# Side-chain replacements in a minibinder against fructose PTS transporter subunit IIA

The target is fructose PTS transporter subunit IIA from Bacillota.

Target sequence: MKITDLLCLQGIDMNGEVANKEEAVDHLVDLMVGTGNISDKLAFKKGILAREAQSTTGIGEGIAIPHAQVAAVKKPGLAVMIVKDGVDYQSLDSQPARLFFMIAAPVDGGNIHLETLARLSGMLMDNDFKENLINASDAVEFLRLIDDKENEIVKVKEETDGTNYEVLAVTACPTGIAHTFMAAESLEAKAKEMNILFKVETNGATGPKNVLTAEEISKARCIIVAADKQVEMSRFDGRL

Starting binder: SEARRRRARELQAEFEAFFARAQRNYEAGLEELRRGIGESDPEEFAILAAMPERQFFNRLRRKMDELLRRFEAAQ

Computed backbone of the complex, before any changes:
Amino acid sequence: MKITDLLCLQGIDMNGEVANKEEAVDHLVDLMVGTGNISDKLAFKKGILAREAQSTTGIGEGIAIPHAQVAAVKKPGLAVMIVKDGVDYQSLDSQPARLFFMIAAPVDGGNIHLETLARLSGMLMDNDFKENLINASDAVEFLRLIDDKENEIVKVKEETDGTNYEVLAVTACPTGIAHTFMAAESLEAKAKEMNILFKVETNGATGPKNVLTAEEISKARCIIVAADKQVEMSRFDGRL
Amino acid sequence: SEARRRRARELQAEFEAFFARAQRNYEAGLEELRRGIGESDPEEFAILAAMPERQFFNRLRRKMDELLRRFEAAQ
């Protein structure tokens, strides 16, 4: 199922004017009702609010994805709102949310809401694509951008993995996780082969490892950062 | 070349401060998400947690690119 199968022009507001999280939810609910797939507005809104109460769906970097799976939803749908100046959605990164995707899922639709979340997550990780969506001139261009991106992802998925820039950031873990250090060594070798300058600093129990000091790479200001401190060997072994 | 090395150390310190703040914010957000849905909906948690993780890496990459451009421009 494509994202564009869930979204129609009536469900897209390119210029949302809302002052706070409550107004944002109300506006998105109204947009969703306007697309004709909601049989009970209050029950749907209640489902949205119940999910938000567990944990904000303002996942950061200007994105929020409120969602609910409730009986009031007749068939799956999406509503989109763009608030160009952003609104406080109590996001995980404490930044305003500017791009909203509200997901409505029926209770007999299986895991359609999770599939939709996963597809949106994959697309929105591309920051340039996200900004293009926010700056789209109208809802028609918005839909075209999404359709183009979804077709692009299908193509990439059919090819060999993107060995390029997606592993450019190397995790340095103070806990000394060997898997992380081995990944860092592999990326350092590839980066040097590609004439990309970066520095790896690991502060594990064994001290600096595989690090040619900044002095040895004297012209370089190459800095490799281990950004995934949540990865430990025990996490992989015990299936935590 | 000593002046250059001092400049590089200053930019490295700036990055390390940025890294520490970004990491703390990312971990706090991840823990908030885990508390809210980590037990009740582990599949949703796994999906949602992937977004801030990649955004954290992208934020680090953008900052490193900025610092490198500033270092070269000072030449």
């Amino acid at each position: 199922m494509k994202i564009t199968d869930l979204l129609c022009l009536q469900g897209i507001d390119m210029n949302g004017e809302v002052a706070n999280k409550e107004e944002a939810v109300d506006h998105l609910v109204d947009l969703m009702v306007g697309t004709g797939n909601i049989s009970d507005k209050l029950a749907f809104k209640k489902g949205i609010l119940a999910r938000e109460a567990q944990s904000t769906t303002g996942i950061g970097e200007g994105i929020a994805i409120p969602h609910a799976q409730v009986a009031a939803v007749k068939k799956p749908g999406l509503a989109v709102m763009i608030v160009k100046d952003g609104v406080d959605y109590q996001s995980l990164d404490s930044q305003p949310a500017r791009l909203f995707f509200m997901i409505a899922a029926p209770v007999d639709g299986g895991n359609i809401h999770l599939e939709t979340l996963a597809r949106l997550s994959g697309m929105l990780m591309d920051n340039d694509f996200k900004e293009n969506l926010i700056n789209a001139s109208d809802a028609v261009e918005f839909l075209r951008l999404i359709d183009d991106k979804e077709n692009e992802i299908v193509k990439v998925k059919e090819e060999t993995d993107g060995t390029n820039y997606e592993v450019l950031a190397v995790t340095a873990c103070p806990t000394g996780i060997a898997h992380t250090f081995m990944a860092a060594e592999s990326l350092e070798a590839k980066a040097k082969e590609m004439n990309i300058l970066f520095k790896v600093e690991t502060n594990g129990a064994t001290g600096p490892k595989n690090v040619l000091t900044a002095e040895e790479i004297s012209k370089a200001r190459c800095i490799i950062v281990a950004a995934d401190k949540q990865v430990e060997m025990s996490r992989f072994d015990g299936r935590l | 070349s000593e002046a250059r090395r001092r400049r590089a150390r200053e930019l490295q310190a700036e990055f390390e401060a940025f890294f520490a703040r970004a990491q703390r914010n990312y971990e706090a957000g991840l823990e908030e998400l885990r508390r809210g849905i980590g037990e009740s909906d582990p599949e949703e948690f796994a999906i949602l947690a992937a977004m801030p993780e990649r955004q954290f890496f992208n934020r680090l990459r953008r900052k490193m690119d900025e610092l490198l451009r500033r270092f070269e421009a000072a030449q």

All structures and binding effects described here are computed predictions, not measurements.

## Leu60Ile

Leu60, in the binder's second helix, has no steady target contact. The variant scores level with the starting design, which remains the incumbent. The pose shifts: Ile60 meets target Phe181, while binder Arg59 loses its salt bridges to target Glu61 and Asp93. Gain and loss may cancel.

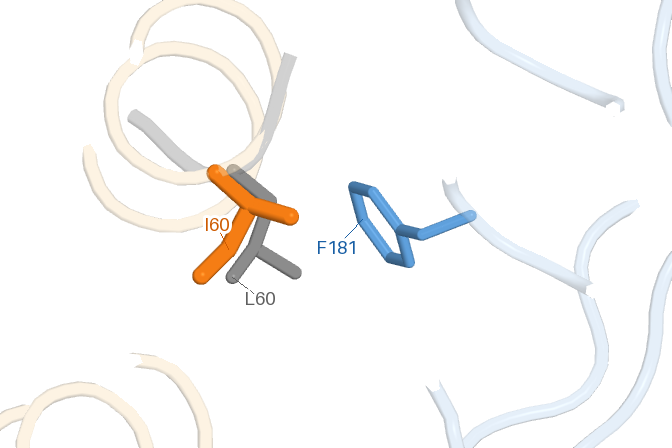
Leu60Ile beside target Phe181, with the old binder superposed on the new pose; old side chains are gray, new ones orange and target residues blue. Dashes in these pictures mark polar contacts in a single prediction; the text counts only contacts that most of the models share.

## Gln12Glu + Phe57Leu

Neither Gln12 in binder helix 1 nor Phe57 in helix 2 steadily touches the target. The variant scores above the incumbent, and both replacements carry forward. Leu57 rests against target Phe181 and binder Phe15 reaches target Ala178, while Glu12 has no consistent partner. Better hydrophobic packing is plausible, but neither replacement can be credited alone.

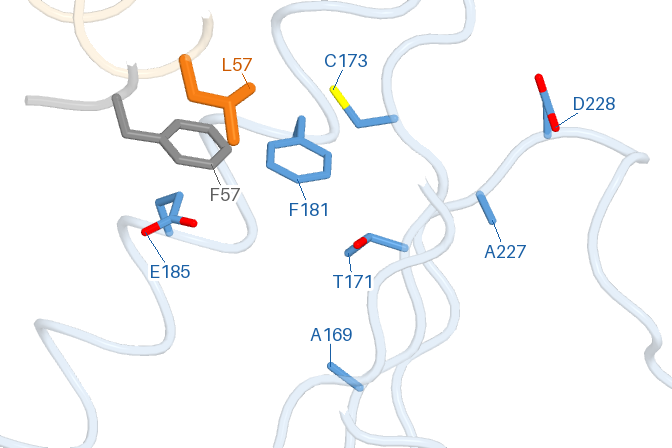
Phe57Leu with nearby target residues, including Phe181 and Glu185.

## Phe45Leu

Binder Phe45, in helix 2, makes no lasting contact with the target. Leucine here scores far below the incumbent, and no reliable pose emerges. The contacts don't explain this; perhaps the ring supports the binder's own fold.

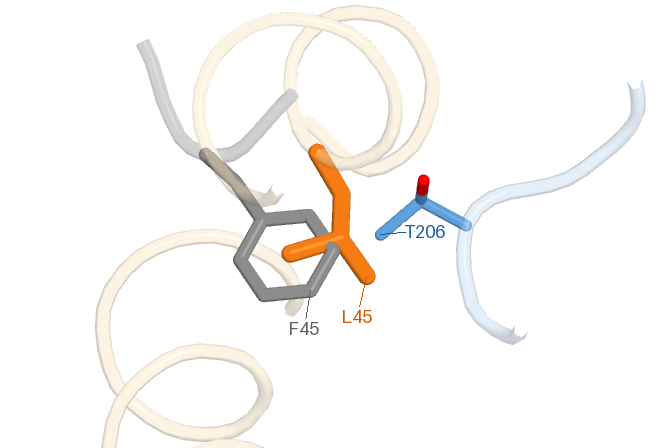
Phe45Leu near target Thr206, with the variant superposed on the earlier pose.

## Leu33Thr + Asn58Leu

Leu33 in binder helix 1 grazes target Arg51, Ser55 and Leu92, and Asn58 in helix 2 just reaches target Met125. The pair scores far below the incumbent. The binder's placement becomes uncertain, possibly from losing a hydrophobic side chain at 33, a polar amide at 58, or both.

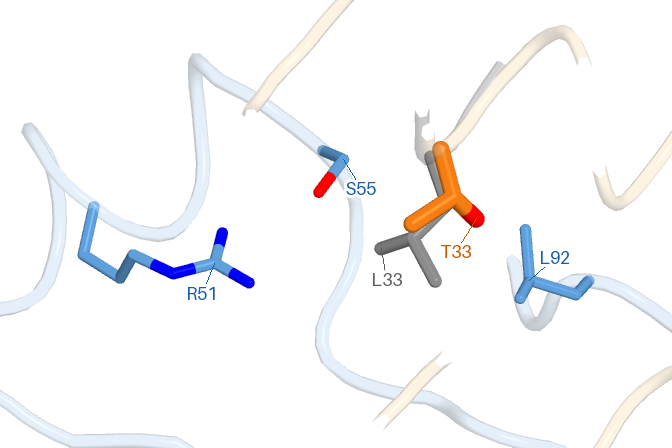
Leu33Thr beside target Arg51, Ser55 and Leu92.

## Leu48Ala + Glu53Pro

In binder helix 2, Leu48 lightly brushes target Arg51, Ile59 and Leu117, while Glu53 forms a salt bridge with target Lys209. This variant scores far below the incumbent and has no dependable pose. Alanine removes hydrophobic bulk, and proline removes the charge and may distort the helix; either could be responsible.

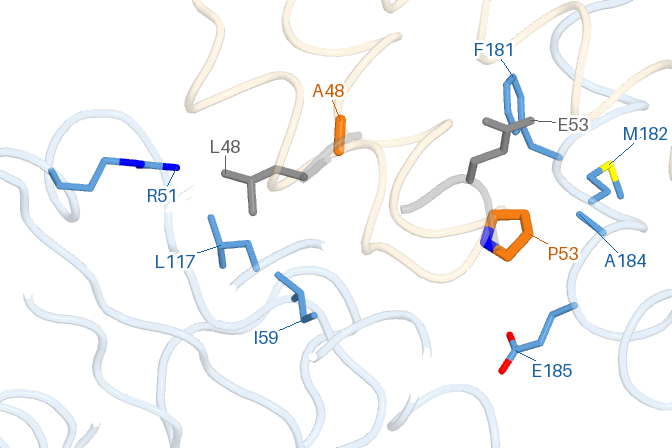
Glu53Pro and Leu48Ala with target residues including Arg51, Ile59, Leu117 and Phe181.

## Glu43Leu

Glu43, early in binder helix 2, lies against target Leu114. The replacement scores far below the incumbent, leaving the binding mode unresolved. Leucine looks like a natural partner for that target leucine, but this position may be exposed enough to favor a charged side chain.

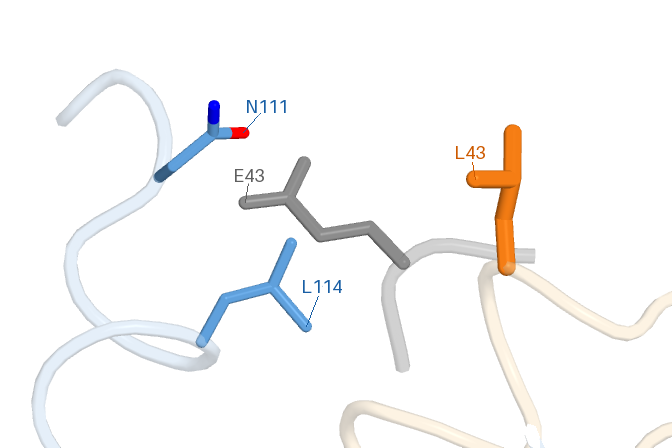
Glu43Leu near target Asn111 and Leu114, with the variant overlaid on the earlier pose.

## Gly36Asp + Phe56Leu

Gly36 in binder helix 1 skims target Gln54 and Ser55, and Phe56 in helix 2 leans on target Pro174. Together the replacements score far below the incumbent, without a convincing pose. Aspartate may crowd a close approach, or leucine may fail to fill the ring's space.

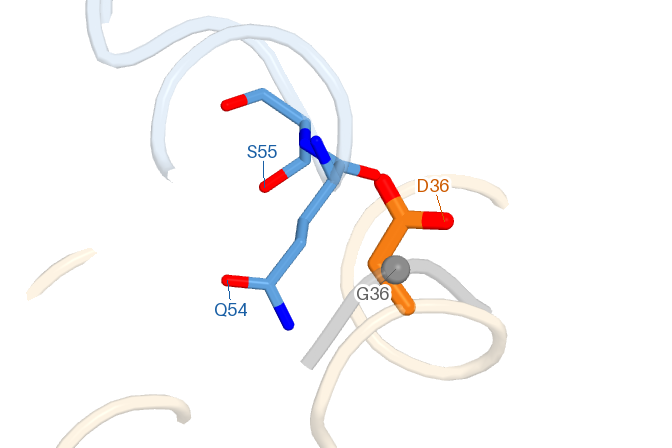
Gly36Asp beside target Gln54 and Ser55, with the variant superposed on the earlier pose.

## Glu44Leu

Glu44 in binder helix 2 forms a salt bridge with target Arg51, hydrogen-bonds to target His67 and lies against target Leu114 and Leu117. With leucine, the design scores far below the incumbent and cannot be placed reliably. The likely reason is that a hydrocarbon side chain satisfies neither polar partner.

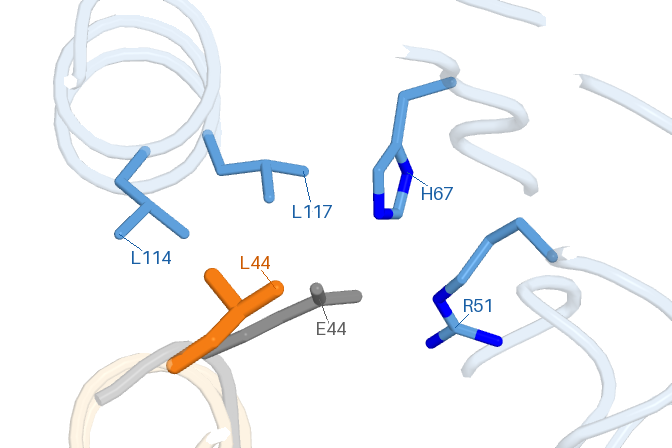
Glu44Leu among target Arg51, His67, Leu114 and Leu117, with the variant overlaid on the earlier pose.

## Leu48Gly

Binder Leu48, in glancing contact with target Arg51, Ile59 and Leu117, now changes alone. Glycine scores far below the incumbent and yields no trustworthy pose. Removing the side chain probably leaves a gap, and glycine's flexibility may also loosen helix 2.

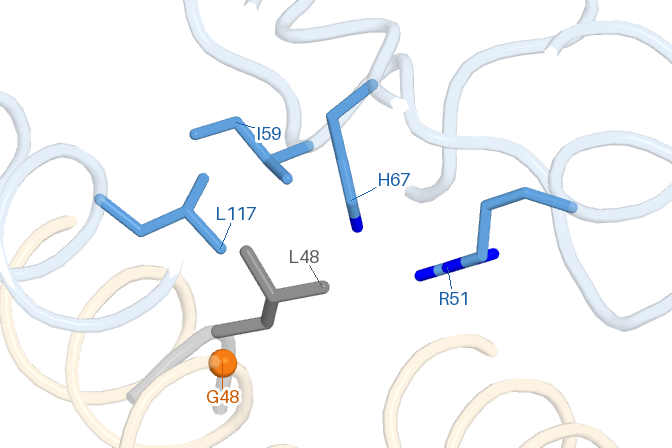
Leu48Gly with target Arg51, Ile59, His67 and Leu117.

## Leu33Ile + Ile37His

In binder helix 1, Leu33 grazes target Arg51, Ser55 and Leu92, while Ile37 sits against target Arg51 and Gln54. The variant scores far below the incumbent, with its docking uncertain. Histidine may fit poorly beside the arginine, or beta branching at 33 may disturb the helix.

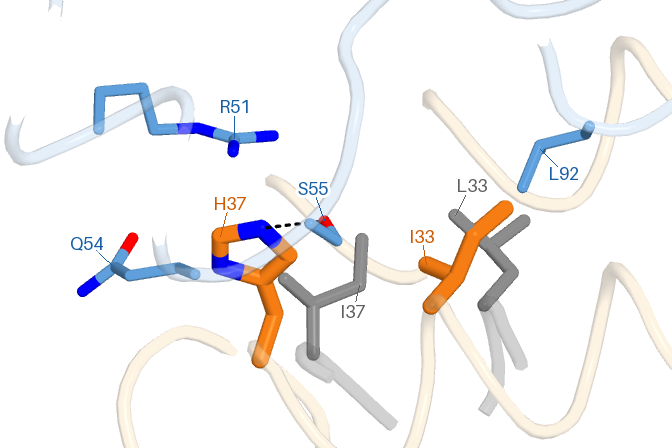
Ile37His and Leu33Ile near target Arg51, Gln54, Ser55 and Leu92.

## Arg59Tyr

Arg59 in binder helix 2 lies along target Glu61 and forms a salt bridge with it. Tyrosine scores far below the incumbent, and the complex is no longer well defined. A neutral ring presumably cannot substitute for positive charge at this acidic spot.

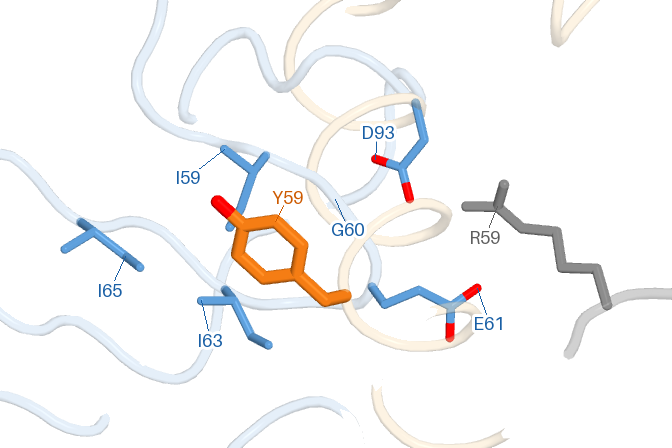
Arg59Tyr near target residues including Glu61 and Asp93, with the variant superposed on the earlier pose.

## Pro52Leu

Pro52, within binder helix 2, only just reaches target Ile59 and Leu92. The variant scores far above the incumbent and takes its place. Leu52 settles against both of those residues, and binder Met51 gains contact with target Ile63. Leucine probably fills a hydrophobic gap, and restoring the backbone amide hydrogen may also steady the helix.

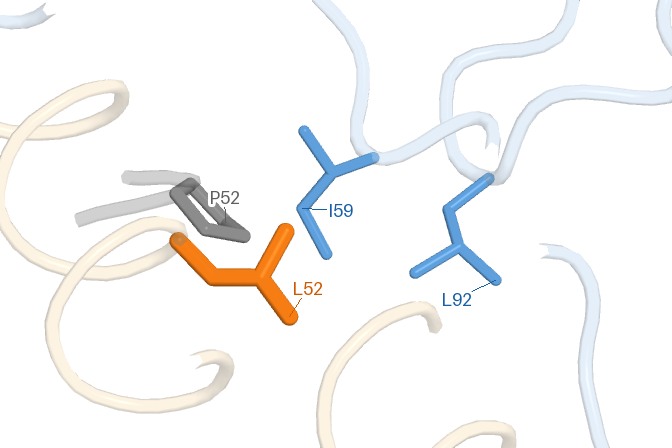
Pro52Leu beside target Ile59 and Leu92.

## Gly29Ala + Gln55Phe

Gly29 in binder helix 1 skims target Leu92; Gln55 in helix 2 hydrogen-bonds to the backbone of target Gly60 and touches target Glu61. Scoring above the incumbent, the pair is carried forward. Ala29 and binder Leu33 now press on target Leu92. Phe55 covers target Ile59, Gly60, Glu61 and Ile63, though binder Met51 loses the last of these. Broader packing seems to outweigh the lost hydrogen bond, but each replacement's share is unknown.

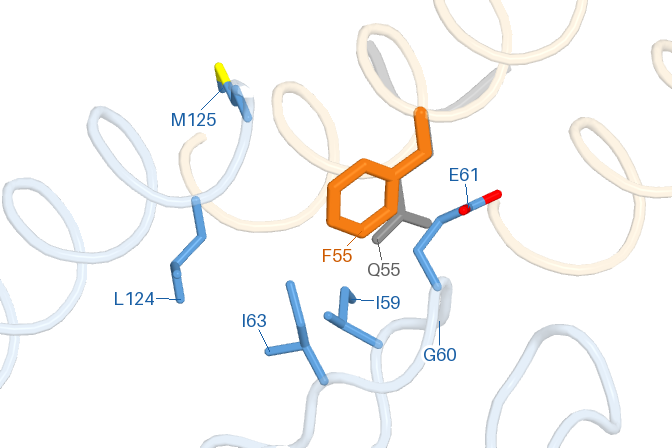
Gln55Phe with target residues including Ile59, Gly60, Glu61 and Ile63.

## Gln23Leu + Leu57Phe

Gln23 in binder helix 1 has no regular target partner, while binder Leu57 touches target Phe181. The variant scores about even with the incumbent, which stays. Neither new residue engages the target steadily. Binder Glu12 loses packing it has acquired against target His179, and binder Met64 loses target Phe181 and Glu185. These contacts may be dispensable, which cautions against crediting Leu57 for the earlier gain.

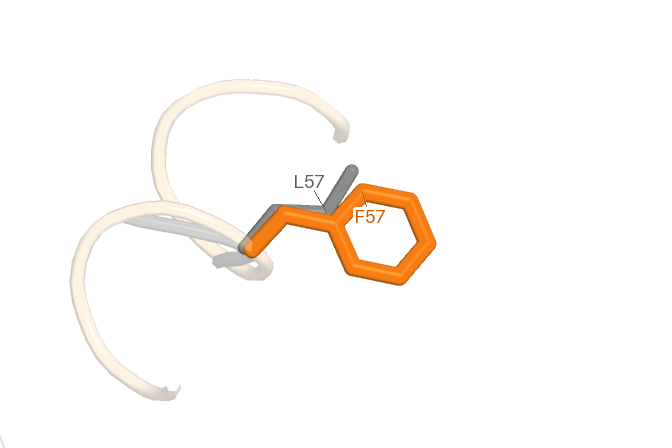
Leu57Phe, with the old binder superposed on the new pose and no target residue near enough to draw.

## Leu48Ala + Leu52Glu

Binder Leu48 now nestles against target Ile59 and Leu117, and binder Leu52 against target Ile59 and Leu92. The combination scores below the incumbent. Ala48 has no steady contact, Glu52 keeps only target Leu92, and binder Glu12 stops packing against target His179. Uncovering the hydrophobic target Ile59 is a likely cost, to which both replacements could contribute.

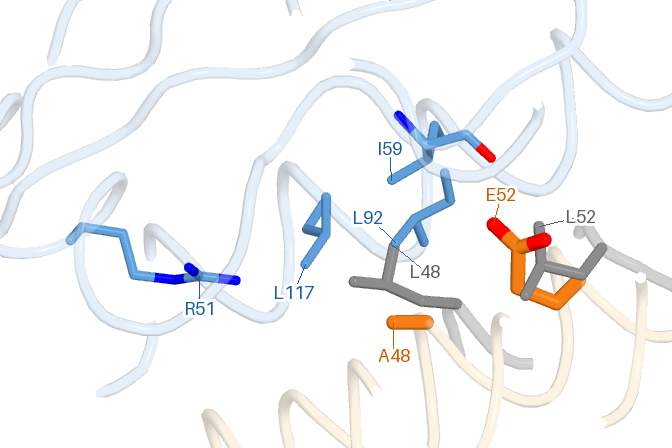
Leu52Glu and Leu48Ala near target Arg51, Ile59, Leu92 and Leu117.

## Leu48Glu

Here binder Leu48, against target Ile59 and Leu117, takes on a negative charge. The variant scores below the incumbent. Glu48 forms a salt bridge with target Arg51 and touches target Ile59 and Ile65, while binder Glu12 loses its hydrogen bond and packing with target His179. The new ion pair probably fails to repay the cost of placing a carboxylate among hydrophobic side chains.

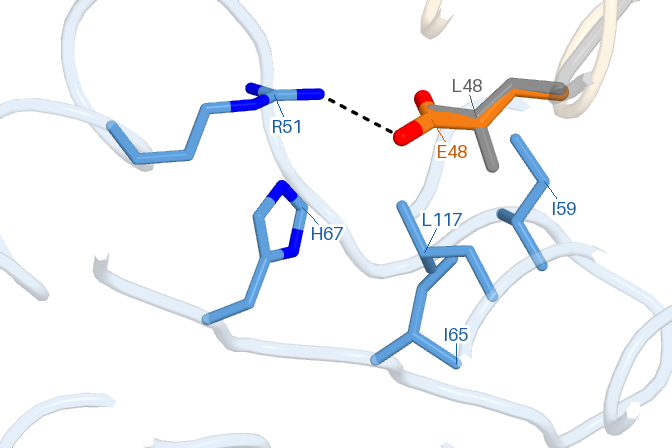
Leu48Glu among target Arg51, Ile59, Ile65, His67 and Leu117.

## Met51Leu

Met51 in binder helix 2 contacts target Ile59, Ile65 and Ser121. Leucine scores on a par with the incumbent, so methionine stays. Leu51 trades target Ile65 for Met125; binder Phe55 loses target Ile63, and binder Met64 loses target Glu185. The site appears to accept either hydrophobic shape.

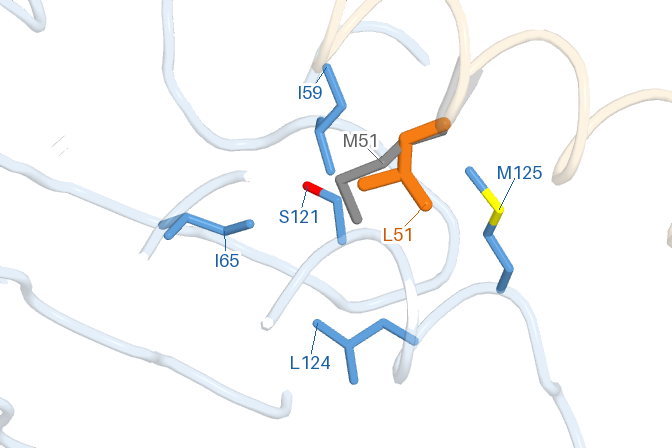
Met51Leu with target Ile59, Ile65, Ser121, Leu124 and Met125.

## Phe19Tyr + Leu57Met

Phe19 in binder helix 1 rests on target Ala178, and binder Leu57 on target Phe181. The variant scores about the same as the incumbent and is not kept. Tyr19 meets target Ile177 instead, and Met57 finds no steady partner, again suggesting that contact from position 57 is optional.

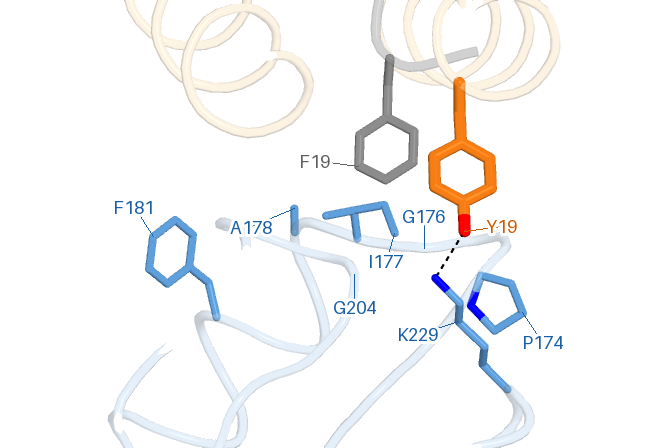
Phe19Tyr near target residues including Ile177, Ala178 and Phe181.

## The final design and what the target wants

The best design carries Gln12Glu + Gly29Ala + Pro52Leu + Gln55Phe + Phe57Leu. It scores far above the start, with a confidently predicted interface.

Final binder: SEARRRRARELEAEFEAFFARAQRNYEAALEELRRGIGESDPEEFAILAAMLERFFLNRLRRKMDELLRRFEAAQ

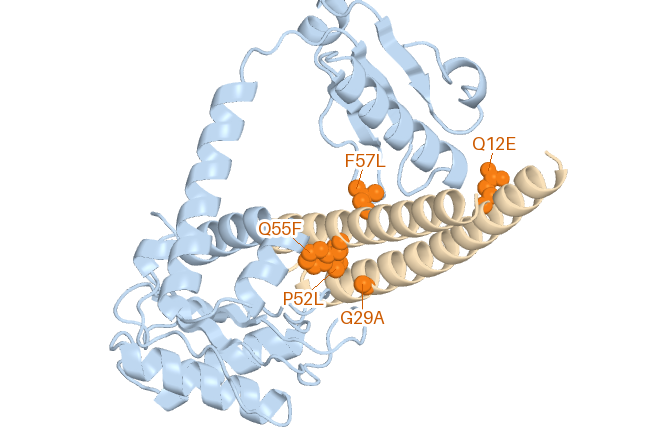
The final complex, with the target pale blue, the binder pale orange and side chains that differ from the start as orange spheres.

The predictions favor hydrophobic cover over target Ile59, Leu92 and Leu117. Binder Leu52 gives the clearest gain, Leu48 outperforms glycine and glutamate, and position 51 accepts methionine or leucine. Binder Ala29 and Phe55, tested only together, extend that cover.

Around this patch, the predictions favor matched charges: binder Glu44 for target Arg51 and His67, and binder Arg59 for target Glu61. Binder Glu43 and Phe45 also appear worth keeping, although their contacts say little about why. Near target Ala178 and Phe181, binder positions 19, 57 and 60 seem tolerant of similar aromatic or aliphatic side chains.

The predictions disfavor swapping those charges for hydrophobic groups, and stripping bulk from the central patch or putting an acid into it, even when a new salt bridge forms.